The binding site on ferrous iron transport protein A from Bifidobacterium poses a problem of mixed chemistry. Its surface is mostly β-strand, with hydrophobic side chains lying among acidic and basic ones. A binder has to cover the greasy parts without burying charges or backbone groups that lack a partner.

Target sequence: MALPRQIPSGARVVVRVIEGVDPADGRTKFRDFVGHVLAWDGRTLELSRDAAANGSRPQQRVSIDADTIATLKPVPERPRVRP

Starting nanobody (VHH) sequence: EVQLVESGGGLVKPGGSLRLSCAASGFTFSDYAMAWFRQAPGKEREFVSAISRLGITEYADSVKGRFTISRDNAKNSLYLQMNSLRAEDTAVYYCAADNKRIIYEWTPSTMDYWGQGTLVTVSS

This is the structural model for those sequences.
């Protein structure tokens, strides 16, 4: 699974990470993060994770090591407020 | 042995400034995200600010615009510049470190290492 050498700052992505193994059943736990890239150095992705659509969680900073990334894909921007 | 040692606390009047430092040893500092937490008397320890391995910063809403976190990887040091201090900023301030492969929450239970704290008192 080859990750790009460069990801533009500001690009909107969905990142699926391997979060661990559930000790109760042995299954791999995944988590998806959708947001805008703040930094990428080939080892660590810094992401501004989108706020939850229902308002339960504000926008948050997420730091993700590349070796936990199962998939990383560009996604379209949401329709945005102007100017 | 991992050590985090805070310094720079003291007594200051409202509106004043202080600069906290945290000296780190016993681990590869540049591999860790670093954070400041604080605990006021009778309250739970709360998040203040964090800085990622790549220098991306985050602040609690209550300190945003008044506090600035920074790090110097060459000196294995973390800093917190605190301006426009208020009485509600009175607390013991703790340096903390985390190198989990996915970091997206700043709670006391998620930190790997802690310092001993430095007292900041903001009082007339």
């Amino acid at each position: 699974m080859a990750l790009p050498r460069q990801i533009p700052s500001g690009a909107r992505v969905v990142v699926r990470v391997i979060e661990g193994v559930d000790p109760a059943d042995g299954r791999t736990k995944f988590r998806d993060f959708v947001g805008h890239v703040l930094a990428w150095d080939g080892r660590t992705l810094e992401l501004s994770r989108d706020a939850a659509a229902n308002g339960s969680r504000p926008q948050q900073r997420v730091s993700i090591d590349a070796d936990t990334i199962a998939t990383l894909k560009p996604v379209p921007e949401r329709p945005r407020v102007r100017p | 042995e991992v050590q985090l040692v805070e310094s720079g606390g003291g007594l200051v009047k409202p509106g004043g400034s202080l600069r906290l430092s945290c000296a780190a040893s016993g681990f590869t500092f540049s591999d860790y995200a670093m954070a400041w937490f604080r605990q006021a008397p009778g309250k739970e320890r709360e998040f203040v600010s964090a800085i990622s391995r790549l220098g991306i910063t985050e602040y609690a809403d209550s300190v945003k615009g008044r506090f600035t976190i920074s790090r110097d990887n060459a000196k294995n040091s973390l800093y917190l510049q605190m301006n426009s201090l208020r009485a509600e900023d009175t607390a013991v301030y703790y340096c903390a470190a985390d190198n989990k492969r996915i970091i997206y929450e700043w709670t006391p239970s998620t930190m790997d290492y802690w310092g001993q704290g430095t007292l900041v008192t903001v009082s007339s």

All structures and binding effects here come from computer modelling, not from measurement. Residues are numbered sequentially along each chain, not by an antibody scheme. Every change is in the binder, and each mutant is built from and compared with the current lead, initially the starting nanobody.

## Mutant 1: Ser52 to Phe

Ser52, in CDR2, hydrogen-bonds to target Glu46. What happens when a phenyl ring replaces its hydroxyl?

Result: The change is computed to be favorable, and this mutant becomes the current lead. Phe52 rests against target Glu46, Arg61, Val62 and Ser63. Binder Arg53 and Leu54 gain backbone hydrogen bonds to Glu46, while binder Tyr104 loses one to target Gln60. The broader packing and new bonds probably outweigh what is lost.

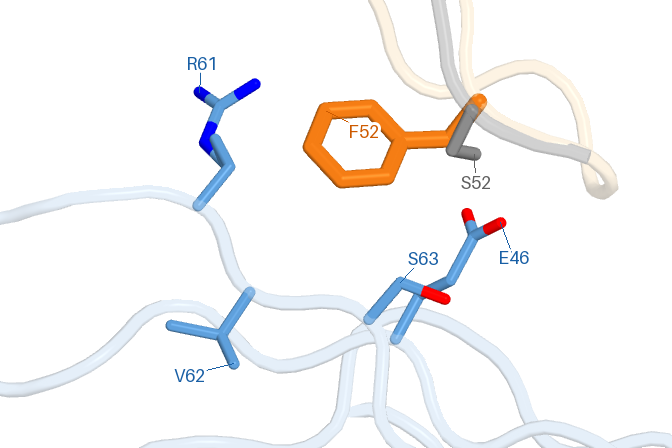
Ser52 to Phe, with the old side chain in gray, the new one in orange, and target Glu46, Arg61, Val62 and Ser63 in blue. Here and below, any dashes link polar atoms that lie close in one sampled model; a bond that most other predictions lack is treated as absent in the text.

## Mutant 2: Asp31 to Ser

In CDR1, Asp31 forms a salt bridge with target Arg43. How does a small, uncharged serine compare?

Result: It is computed to be neutral, so the lead keeps Asp31. Ser31 has no lasting contact with the target, which suggests that the salt bridge contributes little.

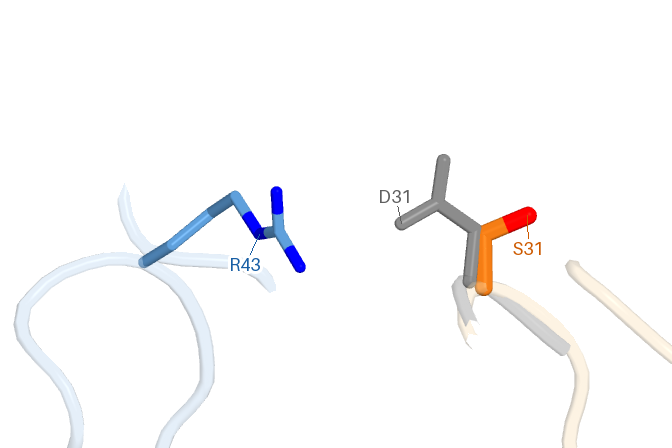
Asp31 to Ser, beside target Arg43.

## Mutant 3: Asp31 to Tyr, Gly55 to Arg

Asp31 pairs with target Arg43, and Gly55 in CDR2 only grazes target Glu46. What do larger side chains do at both positions?

Result: Together they make no appreciable computed difference, and neither is kept. Tyr31 just brushes Arg43, and Arg55 hardly meets Glu46. An opposite charge nearby does not guarantee a salt bridge.

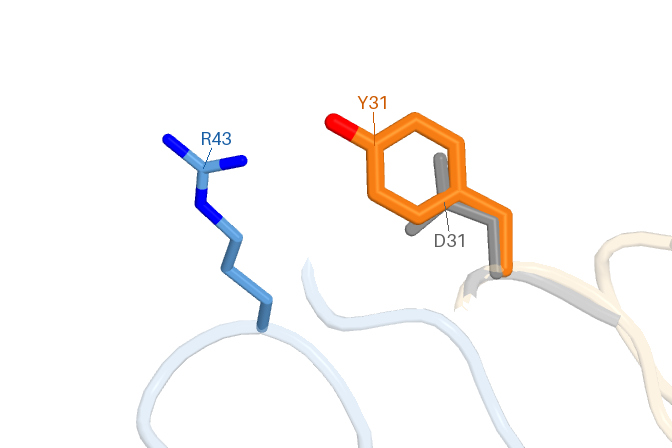
Asp31 to Tyr, with target Arg43.

## Mutant 4: Tyr104 to Pro

Tyr104, in CDR3, hydrogen-bonds to target Arg31 and lies against Phe33, Gln60 and Val62. How does proline fare here?

Result: Proline is computed to be strongly unfavorable, and the lead stands. The model cannot place this mutant reliably, so its contacts are unknown. Losing the aromatic ring and constraining the backbone may both be costly in this particular sequence.

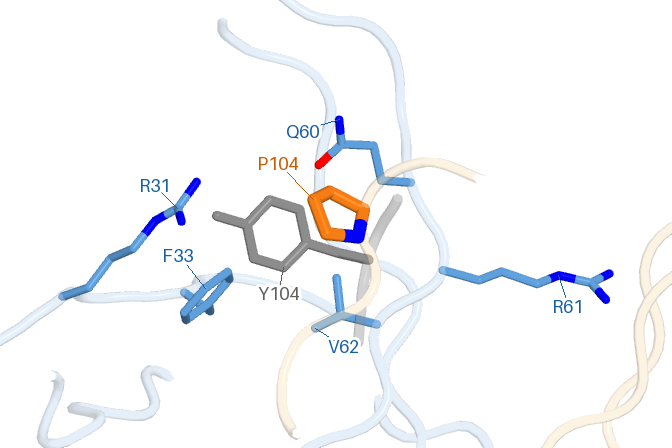
Tyr104 to Pro, among target Arg31, Phe33, Gln60 and Val62.

## Mutant 5: Glu58 to Arg

Glu58 in CDR2 leans on target Arg61 and hydrogen-bonds to its backbone. What follows from reversing the charge?

Result: The reversal is computed to be highly unfavorable and is dropped. No dependable binding arrangement emerges. A long, positive side chain beside Arg61 plausibly brings repulsion and crowding.

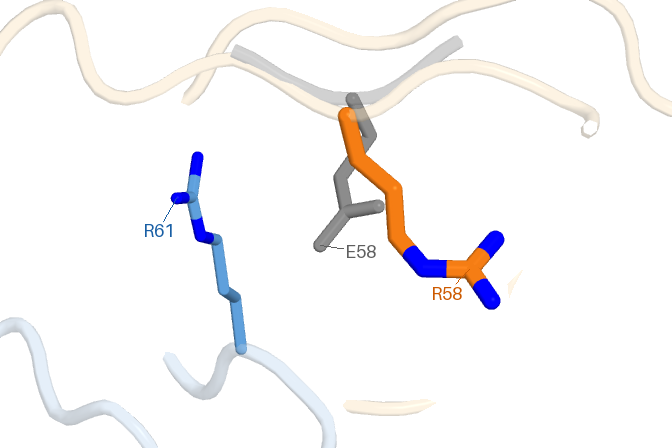
Glu58 to Arg, next to target Arg61.

## Mutant 6: Glu58 to Asp, Arg101 to Tyr

Glu58 contacts target Arg61. Arg101, in CDR3, shares a backbone hydrogen bond with target Asp65, touches Asp65 and Thr68, and forms a salt bridge with Asp67. What if the first is shortened and the second made aromatic?

Result: This pair is computed to be very unfavorable, with no trustworthy model of the complex, and the lead is unchanged. Tyrosine cannot form the salt bridge, and aspartate may fall short of Arg61, but the two effects cannot be separated.

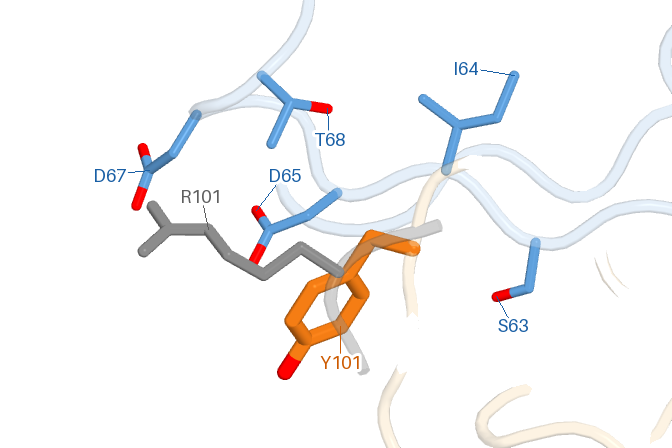
Arg101 to Tyr, near target Asp65, Asp67 and Thr68.

## Mutant 7: Thr57 to Tyr

Thr57 in CDR2 uses its backbone to hydrogen-bond to target Arg61. Does the identity of its side chain matter?

Result: Tyrosine is computed to be neutral, and Thr57 stays. The backbone bond persists, and binder Ile102 picks up a contact with target Thr68. The position probably tolerates the swap because it works through its main chain.

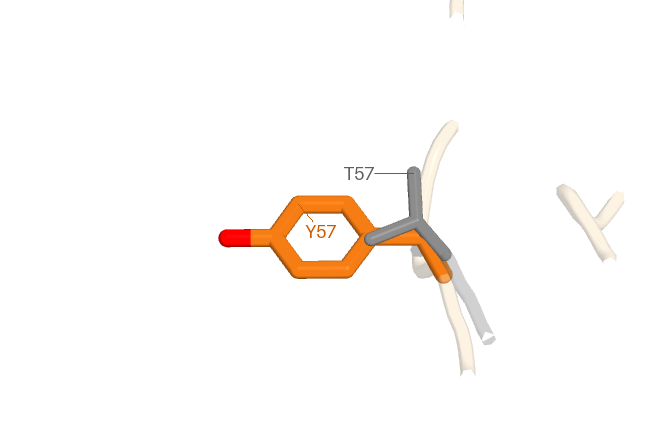
Thr57 to Tyr, with no target residue near enough to draw.

## Mutant 8: Ile56 to Arg, Arg101 to Met

Ile56 in CDR2 sits against target Leu38, Glu46 and Arg61, while Arg101 engages target Asp65, Asp67 and Thr68. What comes of adding a positive charge in one loop and removing one from the other?

Result: The combination is computed to be strongly unfavorable and is set aside. Its placement on the target is uncertain. Arg56 might crowd or repel Arg61, and Met101 offers Asp67 no counter-charge; either or both could be responsible.

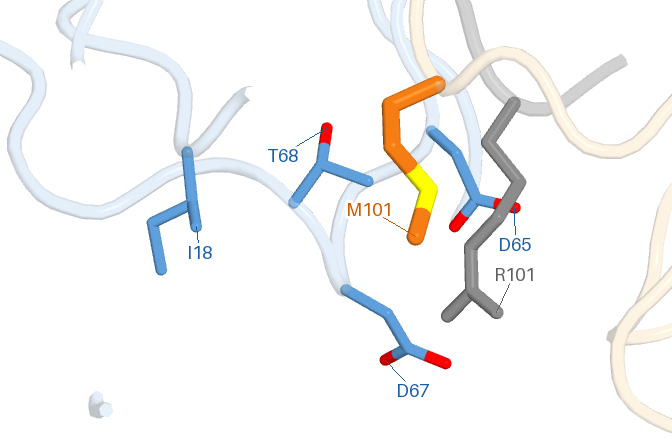
Arg101 to Met, with target Ile18, Asp65, Asp67 and Thr68.

## Mutant 9: Leu54 to Ile

Leu54 in CDR2 touches target Ala39, Asp41 and Glu46, and its backbone hydrogen-bonds to Glu46. How does its isomer compare?

Result: Isoleucine is computed to be unfavorable, so leucine remains. Ile54 touches the same residues, but the backbone bonds from binder positions 53 and 54 to Glu46 disappear. Branching closer to the main chain may push the loop out of its bonding geometry.

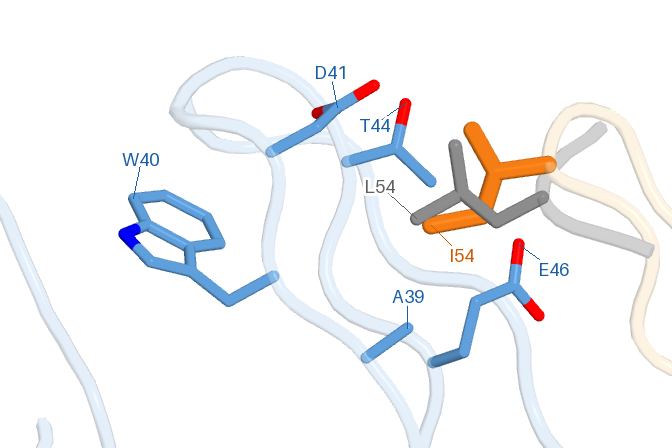
Leu54 to Ile, against target Ala39, Trp40, Asp41, Thr44 and Glu46.

## Mutant 10: Phe52 to Tyr, Ile102 to Trp

Phe52 covers target Glu46, Arg61, Val62 and Ser63, and Ile102 in CDR3 meets target Val17 and Phe33. What is the effect of enlarging both?

Result: The effect is computed to be markedly unfavorable, and neither change is kept. The model settles on no reliable complex. Tryptophan may be too bulky, or the tyrosine hydroxyl may lack room, but neither is tested alone.

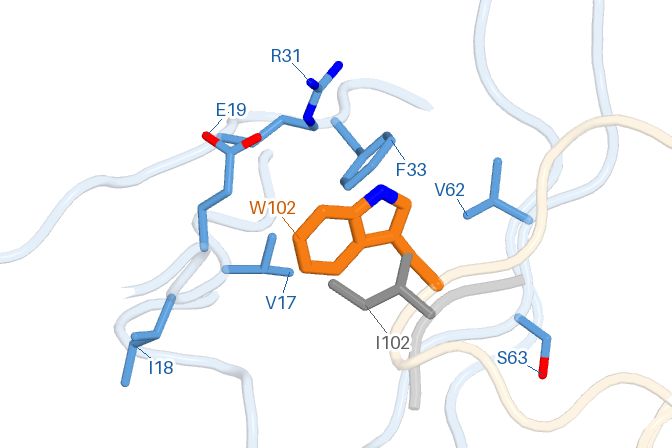
Ile102 to Trp, among target residues including Val17, Glu19, Arg31 and Phe33.

## Mutant 11: Arg101 to Lys, Ile102 to Leu

Arg101 contacts target Asp65, Asp67 and Thr68, and Ile102 rests on target Val17 and Phe33. How do two conservative swaps play out?

Result: Computed to be favorable, both pass into the current lead. Lys101 preserves the backbone bond, packing and salt bridge. Leu102 keeps Val17 and Phe33 and also reaches target Glu19, while binder Leu54 gains contact with target Trp40. A closer fit with the same chemistry is a likely reason, though neither change can be credited separately.

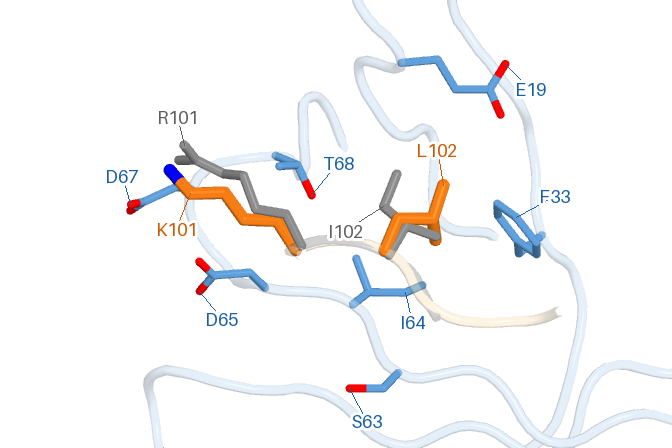
Arg101 to Lys and Ile102 to Leu, with target Glu19, Phe33, Asp65, Asp67 and Thr68.

## Mutant 12: Glu105 to Arg

Glu105 in CDR3 has no consistent partner on the target. Does the sign of its charge matter?

Result: The reversal is computed to be neutral and is not adopted. Arg105 comes near the similarly charged target Arg31 without evident cost, perhaps because water screens the repulsion.

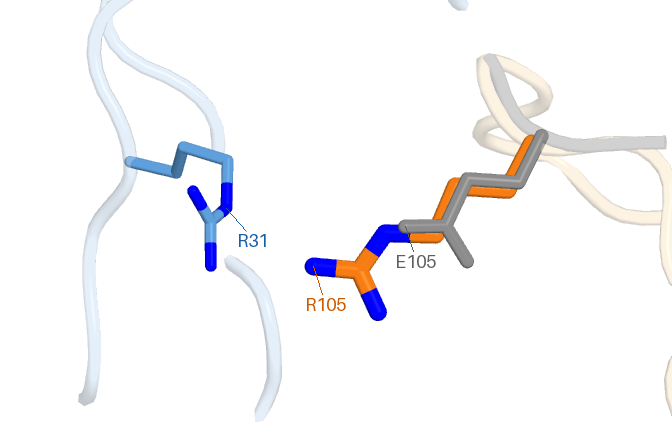
Glu105 to Arg, near target Arg31.

## Mutant 13: Phe52 to Thr

The ring of Phe52 spans target Glu46, Arg61, Val62 and Ser63. What does a small side chain with a hydroxyl do in its place?

Result: Threonine is computed to be unfavorable, and Phe52 stays. Thr52 touches and hydrogen-bonds to Glu46 but gives up the ring's other contacts. Binder Arg53 and Leu54 lose their backbone bonds to Glu46, and Leu54 parts from target Trp40. As with serine, a hydroxyl seems a poor substitute for a ring that helps seat the loop.

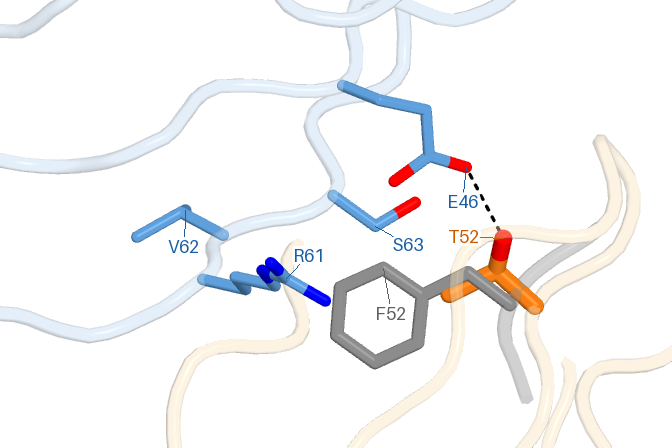
Phe52 to Thr, with target Glu46, Arg61, Val62 and Ser63.

## Mutant 14: Leu54 to Lys

Leu54 now nestles among target Ala39, Trp40, Asp41, Thr44 and Glu46, with its backbone bonded to Glu46. How does lysine suit this partly acidic patch?

Result: It is computed to be strongly unfavorable, leaving the lead as it is. The model finds no convincing way to dock it. The patch probably rewards leucine's shape, and the nearby acids may not repay the cost of stripping water from a charged amine.

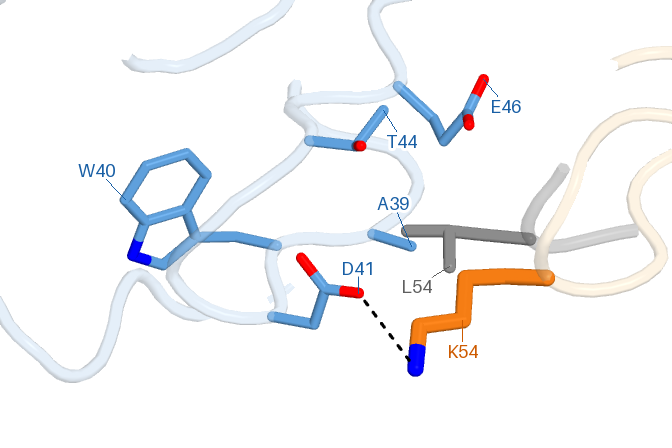
Leu54 to Lys, beside target Ala39, Trp40, Asp41, Thr44 and Glu46.

## Mutant 15: Ile103 to Trp

Ile103 in CDR3 makes a backbone-to-backbone hydrogen bond with target Ser63. What happens when its side chain becomes tryptophan?

Result: This change is computed to be very unfavorable and is discarded. With the complex uncertain, there are no contacts to explain it. Isoleucine favors an extended backbone, and the bulky indole may clash or disturb the pairing with Ser63.

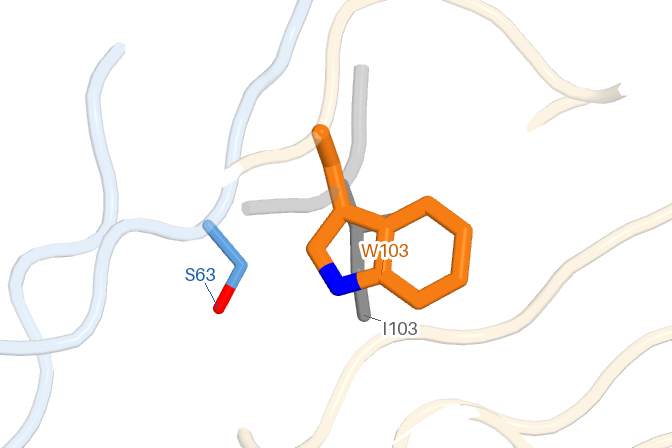
Ile103 to Trp, next to target Ser63.

## Mutant 16: Ile56 to Thr

Ile56 lies against target Leu38, Glu46 and Arg61, and its backbone hydrogen-bonds to Glu46. How does a smaller, polar residue compare?

Result: Threonine is computed to be favorable and joins the current lead. It retains those contacts and adds a side-chain hydrogen bond to Glu46. Branched like isoleucine, it likely preserves the fit while giving the carboxylate another partner.

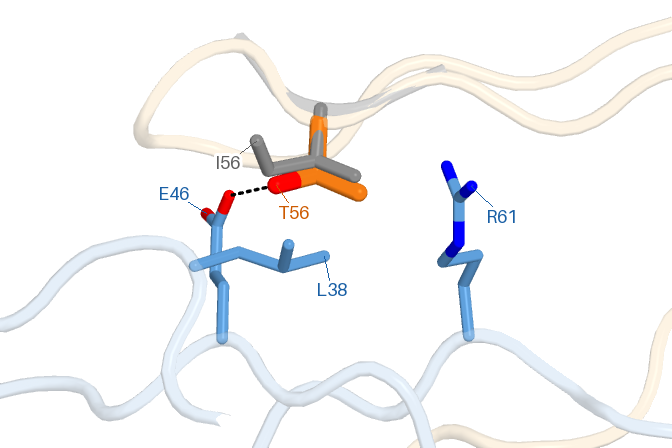
Ile56 to Thr, with target Leu38, Glu46 and Arg61.

## Mutant 17: Asp31 to Trp, Leu54 to Tyr

Asp31 pairs with target Arg43, and Leu54 contacts target Ala39, Trp40, Asp41, Thr44 and Glu46. What do aromatic residues bring to these sites?

Result: The double change is computed to be highly unfavorable, yields no reliable structure of the complex, and is not kept. Tyr54 is the likelier cause, since position 31 tolerates other replacements and position 54 has not, but Trp31 may contribute.

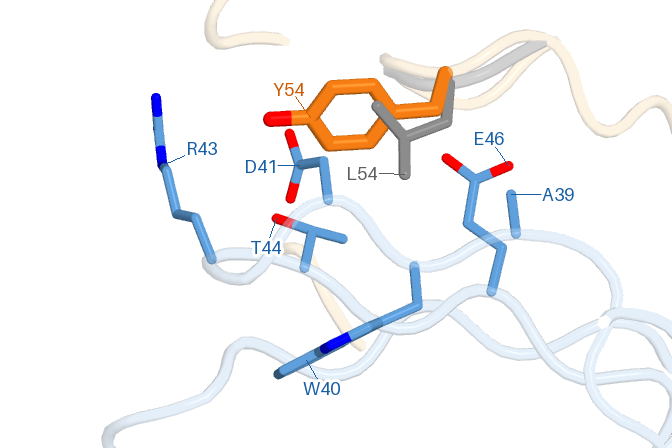
Leu54 to Tyr, overlaid on the earlier design's pose, with target Ala39, Trp40, Asp41, Arg43, Thr44 and Glu46.

## Mutant 18: Glu58 to Gln, Tyr104 to Pro

In the current lead, Glu58 touches target Arg61. Tyr104 hydrogen-bonds to target Glu19 and Arg31 and lies against Arg31, Phe33, Gln60 and Val62. How do glutamine and proline fare together?

Result: The pair is computed to be neutral, so the lead stands. Gln58 hydrogen-bonds to the backbone of Arg61, Pro104 rests on Arg31 and Phe33, and binder Ile103 gains packing against target Ser63. The same proline carries a large predicted penalty in mutant 4. Gln58 may compensate, or the changes adopted since then may make Tyr104 less important; this comparison cannot tell which.

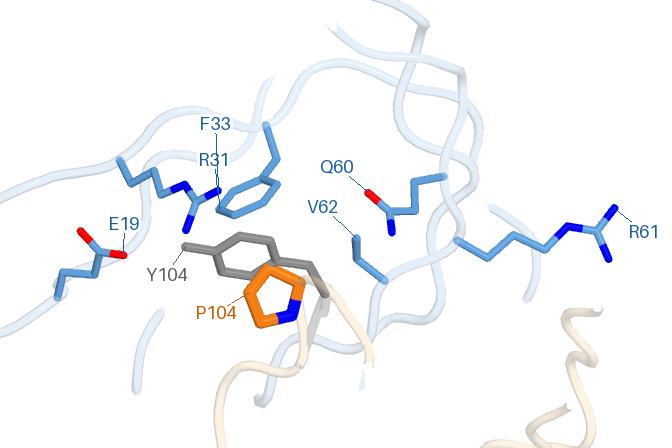
Tyr104 to Pro, among target Glu19, Arg31, Phe33, Gln60 and Val62.

## Mutant 19: Leu54 to His

Leu54 occupies the patch formed by target Ala39, Trp40, Asp41, Thr44 and Glu46. What does an imidazole ring do there?

Result: Histidine is computed to be strongly unfavorable, and leucine is retained. The binder's position can no longer be predicted with confidence. A flat, polar ring probably cannot reproduce leucine's packing.

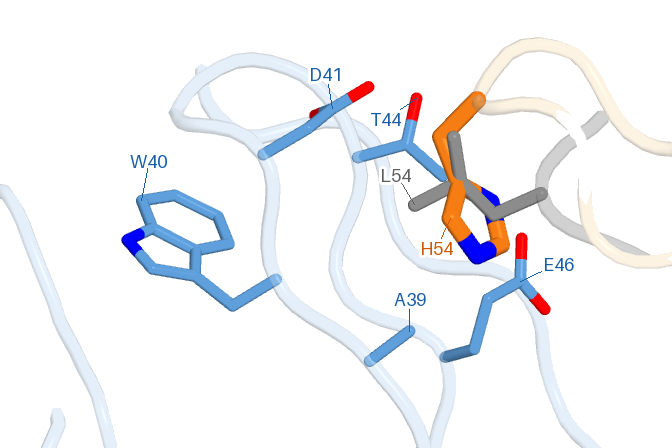
Leu54 to His, with target Ala39, Trp40, Asp41, Thr44 and Glu46.

## What the predictions favor

The best design overall is mutant 16, which carries Ser52 to Phe, Ile56 to Thr, Arg101 to Lys and Ile102 to Leu. Its binding is computed to be far more favorable than that of the starting nanobody, and its interface is predicted with confidence.

Final sequence: EVQLVESGGGLVKPGGSLRLSCAASGFTFSDYAMAWFRQAPGKEREFVSAIFRLGTTEYADSVKGRFTISRDNAKNSLYLQMNSLRAEDTAVYYCAADNKKLIYEWTPSTMDYWGQGTLVTVSS

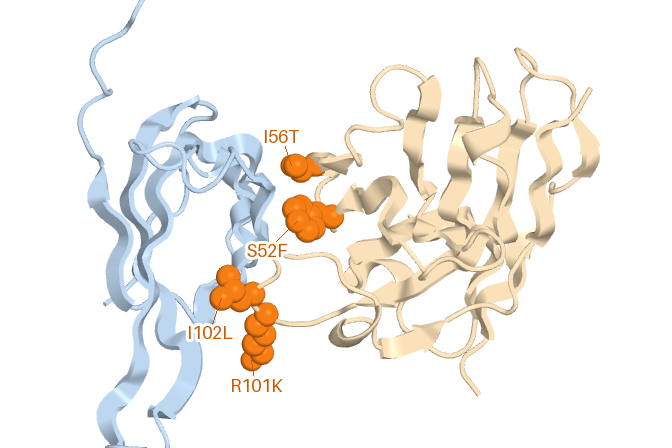
The whole final complex, with the target in pale blue, the binder in pale orange, and the side chains that differ from the start as orange spheres.

CDR2 and CDR3 carry the modelled interface. In CDR2, the predictions favor phenylalanine at 52, lying across target Glu46 and Arg61 to Ser63, over a small hydroxyl residue. They favor leucine at 54, where even its isomer falls short, and threonine at 56. Together these surround target Glu46 with packing and hydrogen bonds.

In CDR3, the favored arrangement has a positive residue at 101 facing target Asp67 and a medium-sized aliphatic one at 102 on target Val17 and Phe33, although these positions are only tested in paired changes. Isoleucine suits position 103, whose backbone pairs with target Ser63. Binder Tyr104 covers target Arg31 and Phe33, but its importance appears to depend on the rest of the sequence.

Binder positions 31, 55, 57 and 105 can accept some substitutions with little computed effect. The predictions argue against charged or aromatic residues at 54, arginine at 58 and tryptophan at 103. Less certainly, they also argue against removing the charge at 101 or enlarging 52 and 102 together.